# Mutating a minibinder against a GrpB family protein

The target is a GrpB family protein from Gemmatimonadota.

Target sequence: MTGTVRVVAWRSEWPELFARERARLATVFDGPGERIEHVGSTSVAGLAAKPIIDIMVGVKALDDVEARIGALEALGYQYVPQYESEIPERRYFRRPHRRPRTHHVHCVVLGGRLWTRHLAFRDHLRAHPDDAEAYGRLKRRLARRSAQDRRAYLEGKDPFIRRILEEVVS

Starting binder: QLTLQEKLENRRPEAEALGRREEYEEFVKEVKALIILLADADPDPSADDLDELIDELIDAFIAYLRSQQ

Predicted complex (target, then binder):
């Protein structure tokens, strides 16, 4: 990965890439209380995004995810536990092992805080194309930065995200 | 795979050798706060490979400390 954040125009193949990966993940997460959702900017038609398919898996308890690490690794995922002390609500996987990544999987408790916030933000942007367009323009502006670009990019997005979540999550 | 704390501890001796321990401790606090901020309400989860971000931040800060010598 270079030292710059890359944001590209939305691509119509992204929903199909999610659908194919969803089918693979469903062989691992097949219980009635388990759901698999397309999240992040690639899940919003027309929204400029990094070209990585983000997937959120909702489970009853994170122990259920821990029991499936081997199965996820068999699908080509790398388990990434490094930040669980800071983000205890999530178990995180990415593939392929070598860059560039194409898929991220975020496993969380179904109906929990992260599940609710990610879906609410996605659903809002899907329903409000003007907000999605404004967010895409913001991200492209932020992505044009120096070696500190990742921090500035992330911090610059936060006010927009908080405003939307305050409107849609009570 | 190294935890965030392990990544930060691995580079602490370099800051100490430069006599800049206190600056490094403040940097450590800032990095941890950033990770928590990103986790709190960032519904655009593809934004970052945290490993790469953290490594770049640490490398840049160590380079900054060296440039002050």

All structures and binding effects described here come from a structure prediction model, not from laboratory measurement.

## Trial 1: D40E

Binder Asp40, in helix 2, forms a salt bridge with target Arg113 and a backbone hydrogen bond to Arg117. Lengthening it to glutamate leaves predicted affinity about the same. Glu40 keeps both interactions and also rests against Arg113, so either acid seems to suit this basic patch. The starting design remains the running best.

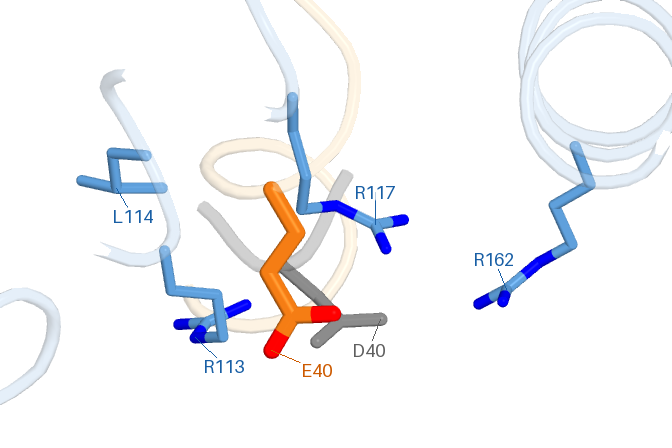
D40E near target Arg113 and Arg117, with the old side chain gray, the new one orange and target residues blue. Only one of the repeated predictions is pictured each time, with dashes for its possible hydrogen bonds; a bond that most other predictions lack is treated as absent in the text.

## Trial 2: L2Y

Leu2, in the binder's N-terminal loop, only grazes target Gln82. With tyrosine there, the design is roughly level by the score. The ring makes equally little contact, which probably explains the indifference, and the mutation is not kept.

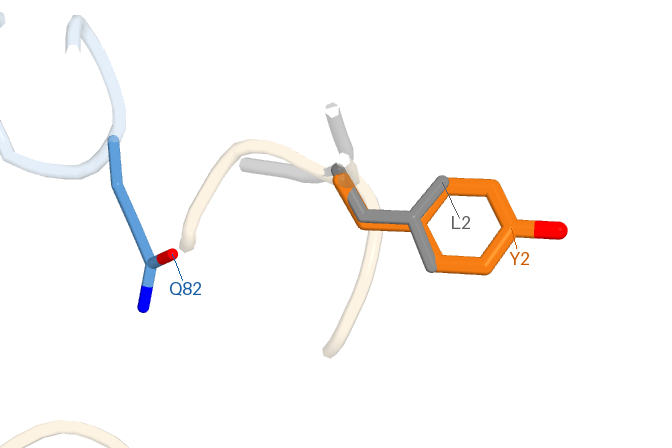
L2Y beside target Gln82.

## Trial 3: D44Q+D49S

Binder loop residue Asp44 hydrogen-bonds to target Ser41 and Tyr135 and forms salt bridges with Lys139 and Lys157. Binder Asp49, in helix 3, brushes target Arg99. Neutralizing both is predicted to destabilize the complex greatly, and no reliable binding mode emerges. Losing the lysine pairings is a plausible cause, though the two mutations are not separated.

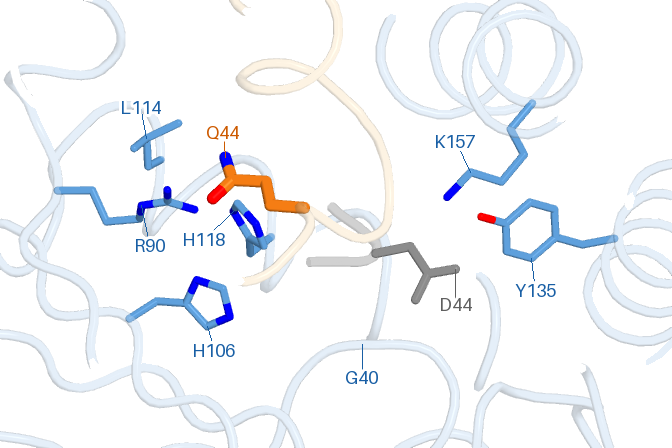
D44Q overlaid on the earlier pose, near target His118, Tyr135 and Lys157.

## Trial 4: E52N

Glu52, in binder helix 3, pairs with target Arg99 and Arg150. Predicted affinity decreases when it becomes asparagine, and the binder's placement turns uncertain. A shorter, neutral amide presumably cannot replace a carboxylate that reaches two arginines.

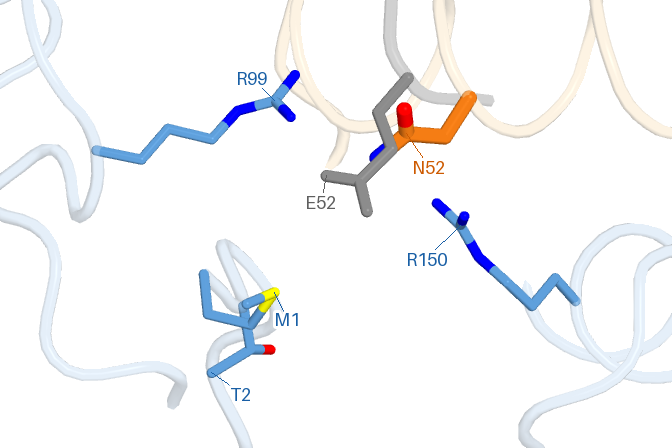
E52N with target Arg99 and Arg150.

## Trial 5: A41L+D51Y

Binder loop residue Ala41 lightly contacts target Arg117, Ile161 and Leu165. Asp51, in binder helix 3, hydrogen-bonds to target Tyr83 and pairs with Arg94. The double mutant is inferior by the score and cannot be placed with confidence. Tyrosine removes a charge and both mutations add bulk, so either could be responsible.

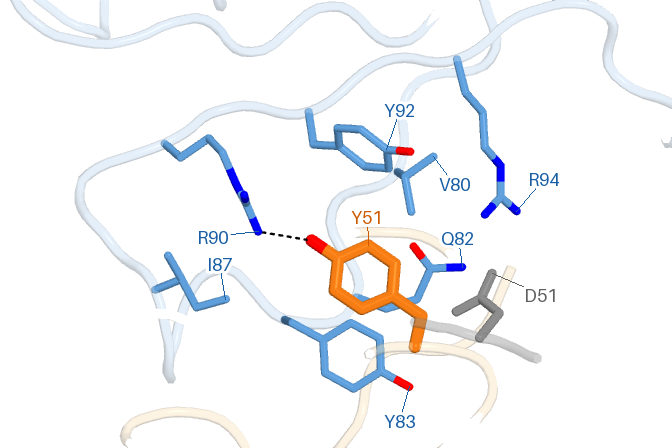
D51Y among target Gln82, Tyr83 and Arg94.

## Trial 6: D40Q+S46K

Glutamine replaces binder Asp40, the partner of target Arg113, while lysine replaces binder loop residue Ser46, which hydrogen-bonds to target Asp54. Together they are expected to reduce affinity. The model gives no dependable contacts, but removing an acid and adding a base may be a poor match for a site rich in arginine and lysine.

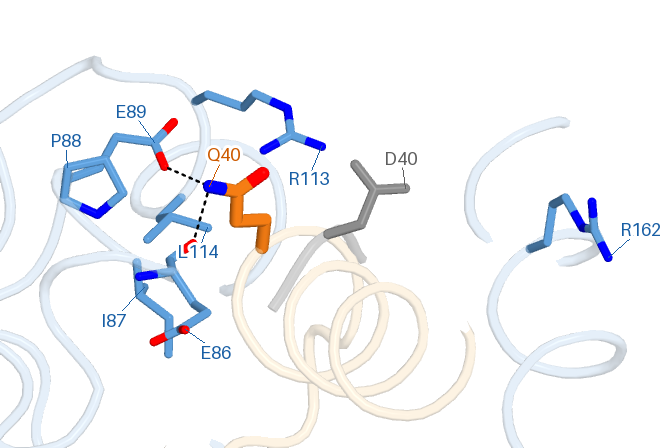
D40Q near target Glu86, Ile87 and Arg113.

## Trial 7: P43R

Pro43, in the binder loop between helices 2 and 3, lies against target His118, Phe121 and Ile161. With arginine in its place, predicted affinity decreases sharply and the binder finds no clear position. Arginine gives up proline's rigidity and probably brings an unwelcome positive charge toward the target's nearby basic residues.

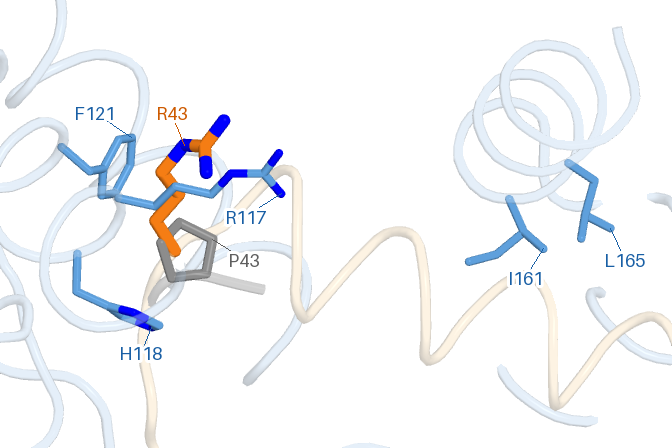
P43R with target Arg117, His118, Phe121 and Ile161.

## Trial 8: D51S+E52P

These adjacent acids in binder helix 3 together engage target Tyr83, Arg94, Arg99 and Arg150. The serine and proline variant is far inferior by the score, with no trustworthy docked arrangement. Two charges disappear, and proline, lacking a backbone amide hydrogen, may also disturb the helix.

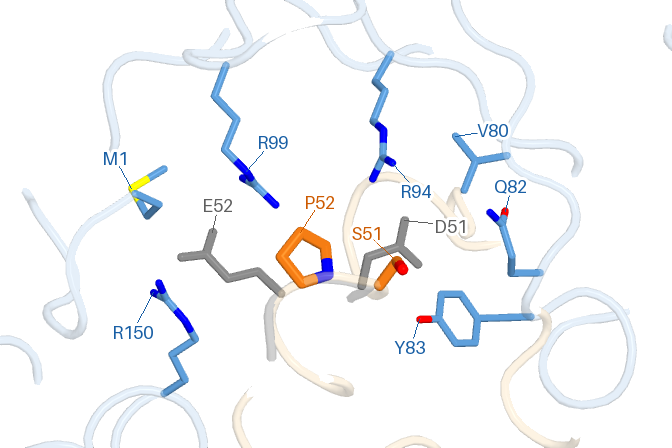
D51S+E52P overlaid on the earlier pose, near target Tyr83, Arg94, Arg99 and Arg150.

## Trial 9: D44N+D51Q

Amides replace binder Asp44, which pairs with target Lys139 and Lys157, and binder Asp51, which pairs with target Arg94. This is expected to reduce affinity greatly, and the binding geometry is unresolved. Since amides can still hydrogen-bond, the result suggests that charge matters at one or both positions.

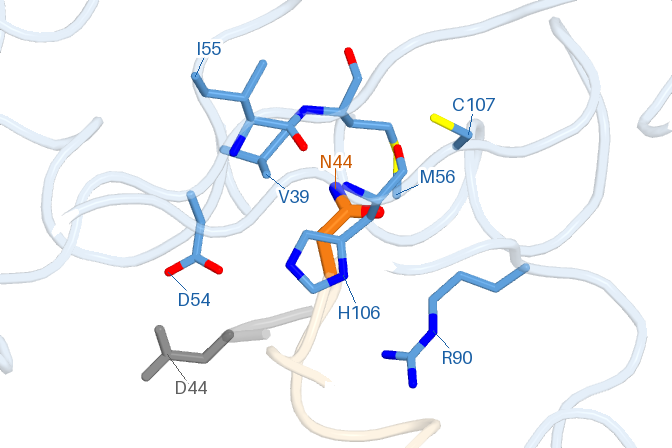
D44N overlaid on the earlier pose, near target Asp54, Arg90 and His106.

## Trial 10: D49H+D51Y

In binder helix 3, Asp49 skims target Arg99, while Asp51 holds target Tyr83 and Arg94. Putting rings at both positions is predicted to destabilize the complex severely. No new contacts can be assigned reliably. Every variant lacking Asp51 has lost ground, which hints at its value, although each carries a second mutation.

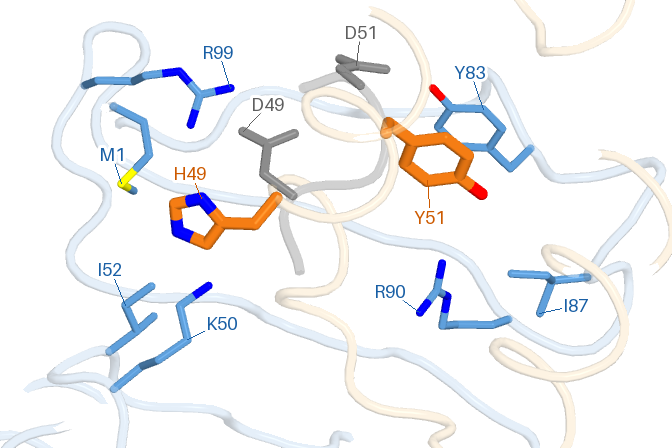
D49H+D51Y overlaid on the earlier pose, near target Lys50, Tyr83 and Arg99.

## Trial 11: A41G+P43D

Binder Ala41 has only marginal contact with target Arg117, Ile161 and Leu165, and binder Pro43 sits against target His118, Phe121 and Ile161. Changing them to glycine and aspartate makes little difference to predicted affinity, so neither is carried forward.

The Gly41 backbone hydrogen-bonds to target His118, and Asp43 bonds to target Ser41 and pairs with Lys139 and Lys157. Meanwhile, binder Asp42 and Glu56 lose salt bridges, so gains and losses may cancel. Tolerance of an acid where arginine fares poorly fits the positive surroundings.

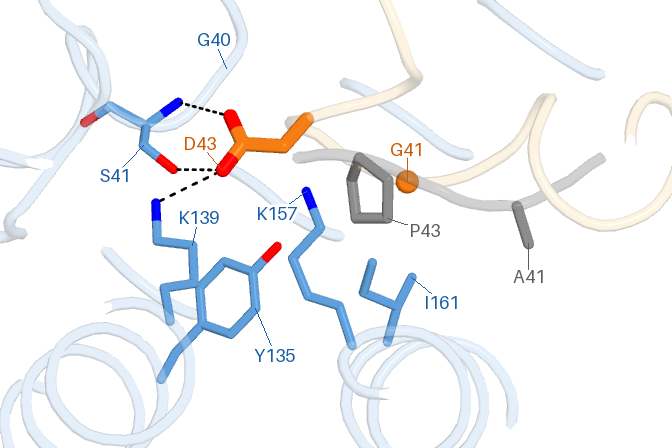
A41G+P43D near target Ser41, Lys139 and Lys157, with the old binder overlaid on the new pose.

## Trial 12: L2F+S46I

Binder Leu2, at the fringe of target Gln82, becomes phenylalanine, and binder Ser46, bonded to target Asp54, becomes isoleucine. By the score, the variant is comparable to the running best, which stays unchanged. Phe2 remains peripheral, and Ile46 leans on target Leu154. The serine's hydrogen bond appears dispensable, or is offset by this nonpolar contact.

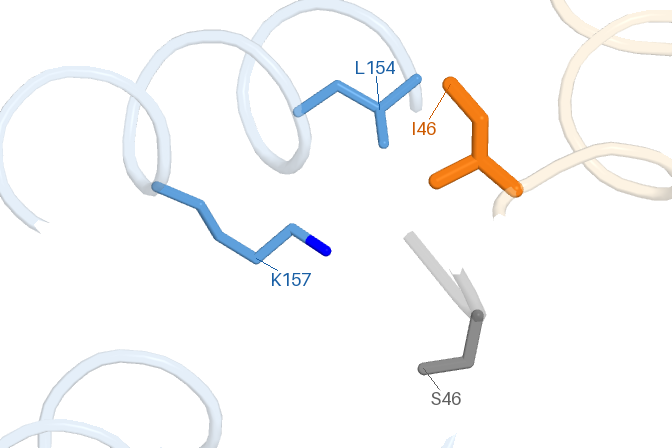
S46I near target Leu154 and Lys157, with the old binder overlaid on the new pose.

## Trial 13: Q1A+K7L

The binder's Gln1 lies against target Gln82 and hydrogen-bonds to it, while Lys7, in binder helix 1, just reaches target Tyr83. Predicted affinity decreases with alanine and leucine at these positions, and the docking becomes doubtful. The cause could be the missing Gln1 amide or an altered helix 1 surface.

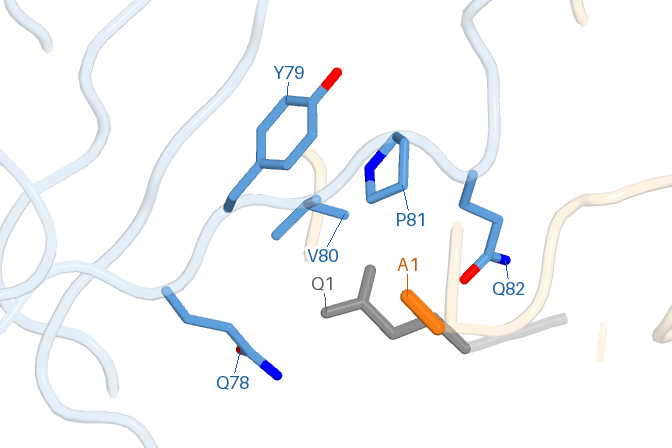
Q1A beside target Pro81 and Gln82.

## Trial 14: I35V+A39T

In binder helix 2, Ile35 contacts target Glu86 and Ile87, and Ala39 also meets Ile87. Trimming the first to valine and enlarging the second to threonine is expected to enhance affinity greatly. This design becomes the running best.

Both residues keep their partners. Binder Thr3 and Ile36 gain contacts with target Gln82 and Glu86, respectively, while binder Glu52 and Ile54 lose some packing. The two β-branched side chains may fit around Ile87 better, but the contacts do not explain so large a gain, and neither mutation can be credited alone.

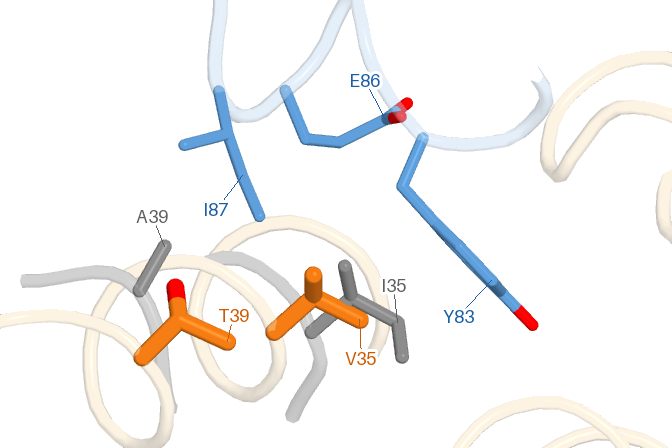
I35V+A39T with target Tyr83, Glu86 and Ile87.

## Trial 15: S46W+E56Y

In the new running best, binder Ser46 grazes target Tyr92 and His104, and Glu56, in binder helix 3, pairs with target Arg150. Making both aromatic gives a design far inferior by the score. Trp46 lies against target Lys50, Tyr153, Leu154 and Lys157, while Tyr56 meets target Gln148 and forfeits the salt bridge. The added packing apparently cannot make up for the lost charge, a disturbed loop, or both.

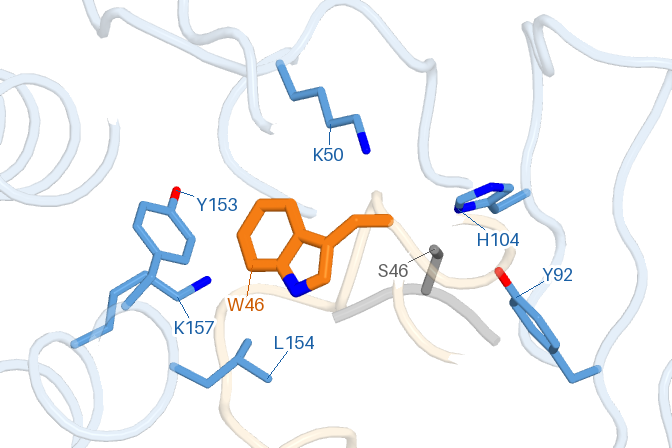
S46W among target Lys50, Tyr153, Leu154 and Lys157.

## Trial 16: L2I+D40P

Binder Leu2 still hardly meets target Gln82, whereas binder Asp40 now pairs with both target Arg113 and Arg117. Isoleucine and proline here are predicted to destabilize the complex strongly. Ile2 stays marginal, and Pro40 touches target Ile87 instead of the arginines. Because position 2 has tolerated other residues, proline is the likelier cause: it removes the charge and may strain helix 2.

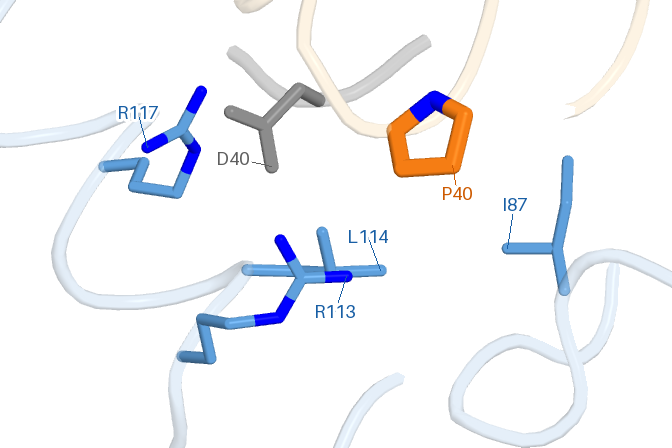
D40P with target Ile87, Arg113 and Arg117.

## Trial 17: T39S+A41V

Binder Thr39 rests on target Ile87, and binder Ala41 on target Arg117 and Leu165. With serine and valine in their places, predicted affinity decreases. Ser39 still meets Ile87 and Val41 adds target Ile161, but binder Asp42 loses a backbone hydrogen bond to target His118. This trial alone cannot tell whether the smaller residue or the larger one is responsible.

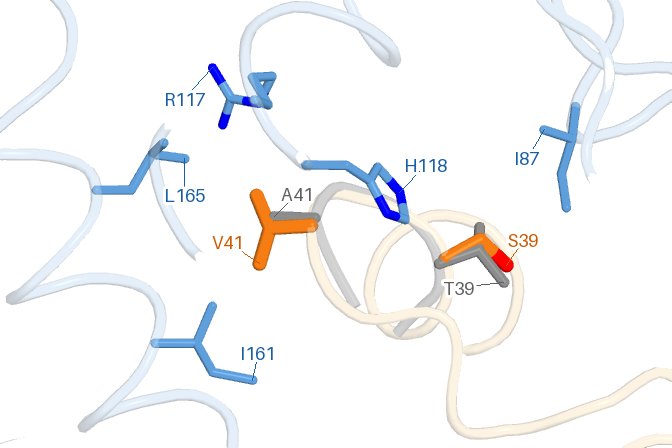
T39S+A41V near target Ile87, Arg117, Ile161 and Leu165.

## Trial 18: A41V

Binder Ala41, against target Arg117 and Leu165, again becomes valine, this time with Thr39 retained. The design is superior by the score and becomes the running best.

Val41 contacts target Phe121 and makes a backbone hydrogen bond to His118. Binder Asp42 also reaches Phe121, and binder Asp44 gains hydrogen bonds to target Ser41, suggesting a better-seated loop. The previous variant differs only by having Ser39, so threonine's methyl group appears to matter, at least alongside Val41.

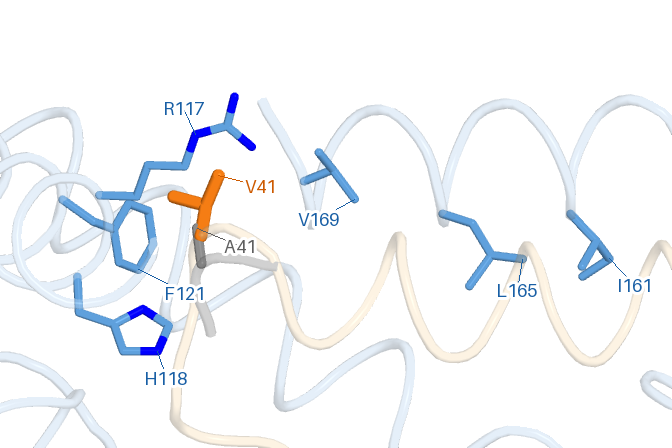
A41V near target Arg117, His118 and Phe121.

## Trial 19: S46Y

Binder Ser46, in faint contact with target Tyr92 and His104, becomes tyrosine. The mutation is expected to reduce affinity greatly. Tyr46 lies against target Leu142 and hydrogen-bonds to its backbone, but binder Asp44 loses its bond to the backbone of target Ser41, and binder Val35 leaves target Glu86. Accommodating the ring seems to shift the binder at the expense of other contacts.

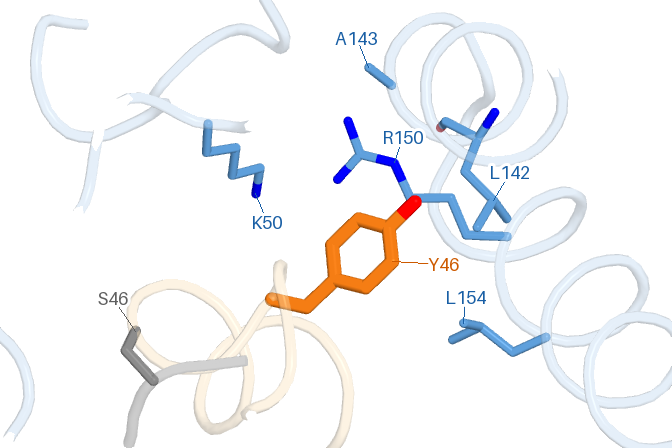
S46Y near target Lys50 and Leu142, with the old binder overlaid on the new pose.

## Final design: I35V+A39T+A41V

The overall best design comes from trial 18. It is far superior to the start by the score, and its interface is predicted with confidence.

Final binder: QLTLQEKLENRRPEAEALGRREEYEEFVKEVKALVILLTDVDPDPSADDLDELIDELIDAFIAYLRSQQ

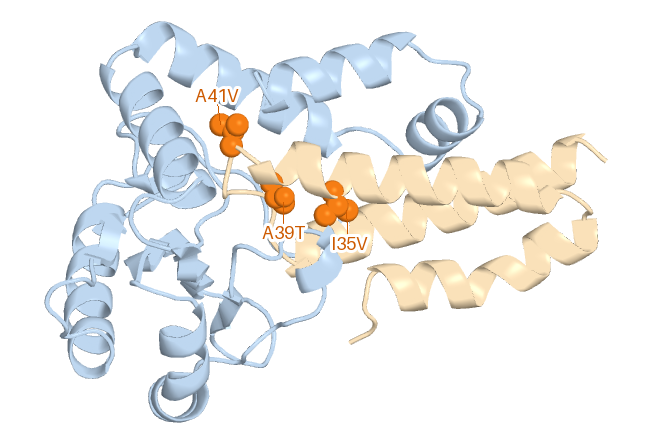
The final complex, with the target pale blue, the binder pale orange and the I35V, A39T and A41V side chains as orange spheres.

## What the target wants from a binder

The predictions favor an acidic binder face. In the final model, binder Asp40 pairs with target Arg113 and Arg117, Asp44 with target Lys139, Asp48 with target Arg94, Arg99 and Arg101, Asp49 with target Lys50, and Glu56 with target Arg150. Binder Asp51 hydrogen-bonds to target Gln82 and Tyr83. Glutamate is tolerated at binder position 40, and Glu52 matters in the starting design, though it is not among the final contacts.

For packing, they favor compact, β-branched side chains: Val35 with Thr39 against target Glu86 and Ile87, and Val41 against target Phe121. Binder Leu4, Leu50 and Ile54 cover target Tyr83, but these, like Asp48, are untested. Binder position 2 seems to accept various large side chains.

The predictions disfavor removing interface acids, arginine at binder position 43, serine at 39 alongside Val41, and large aromatic residues at 46, where serine or isoleucine is acceptable. Both variants that put proline in a helix also fare poorly, although each loses negative charge as well.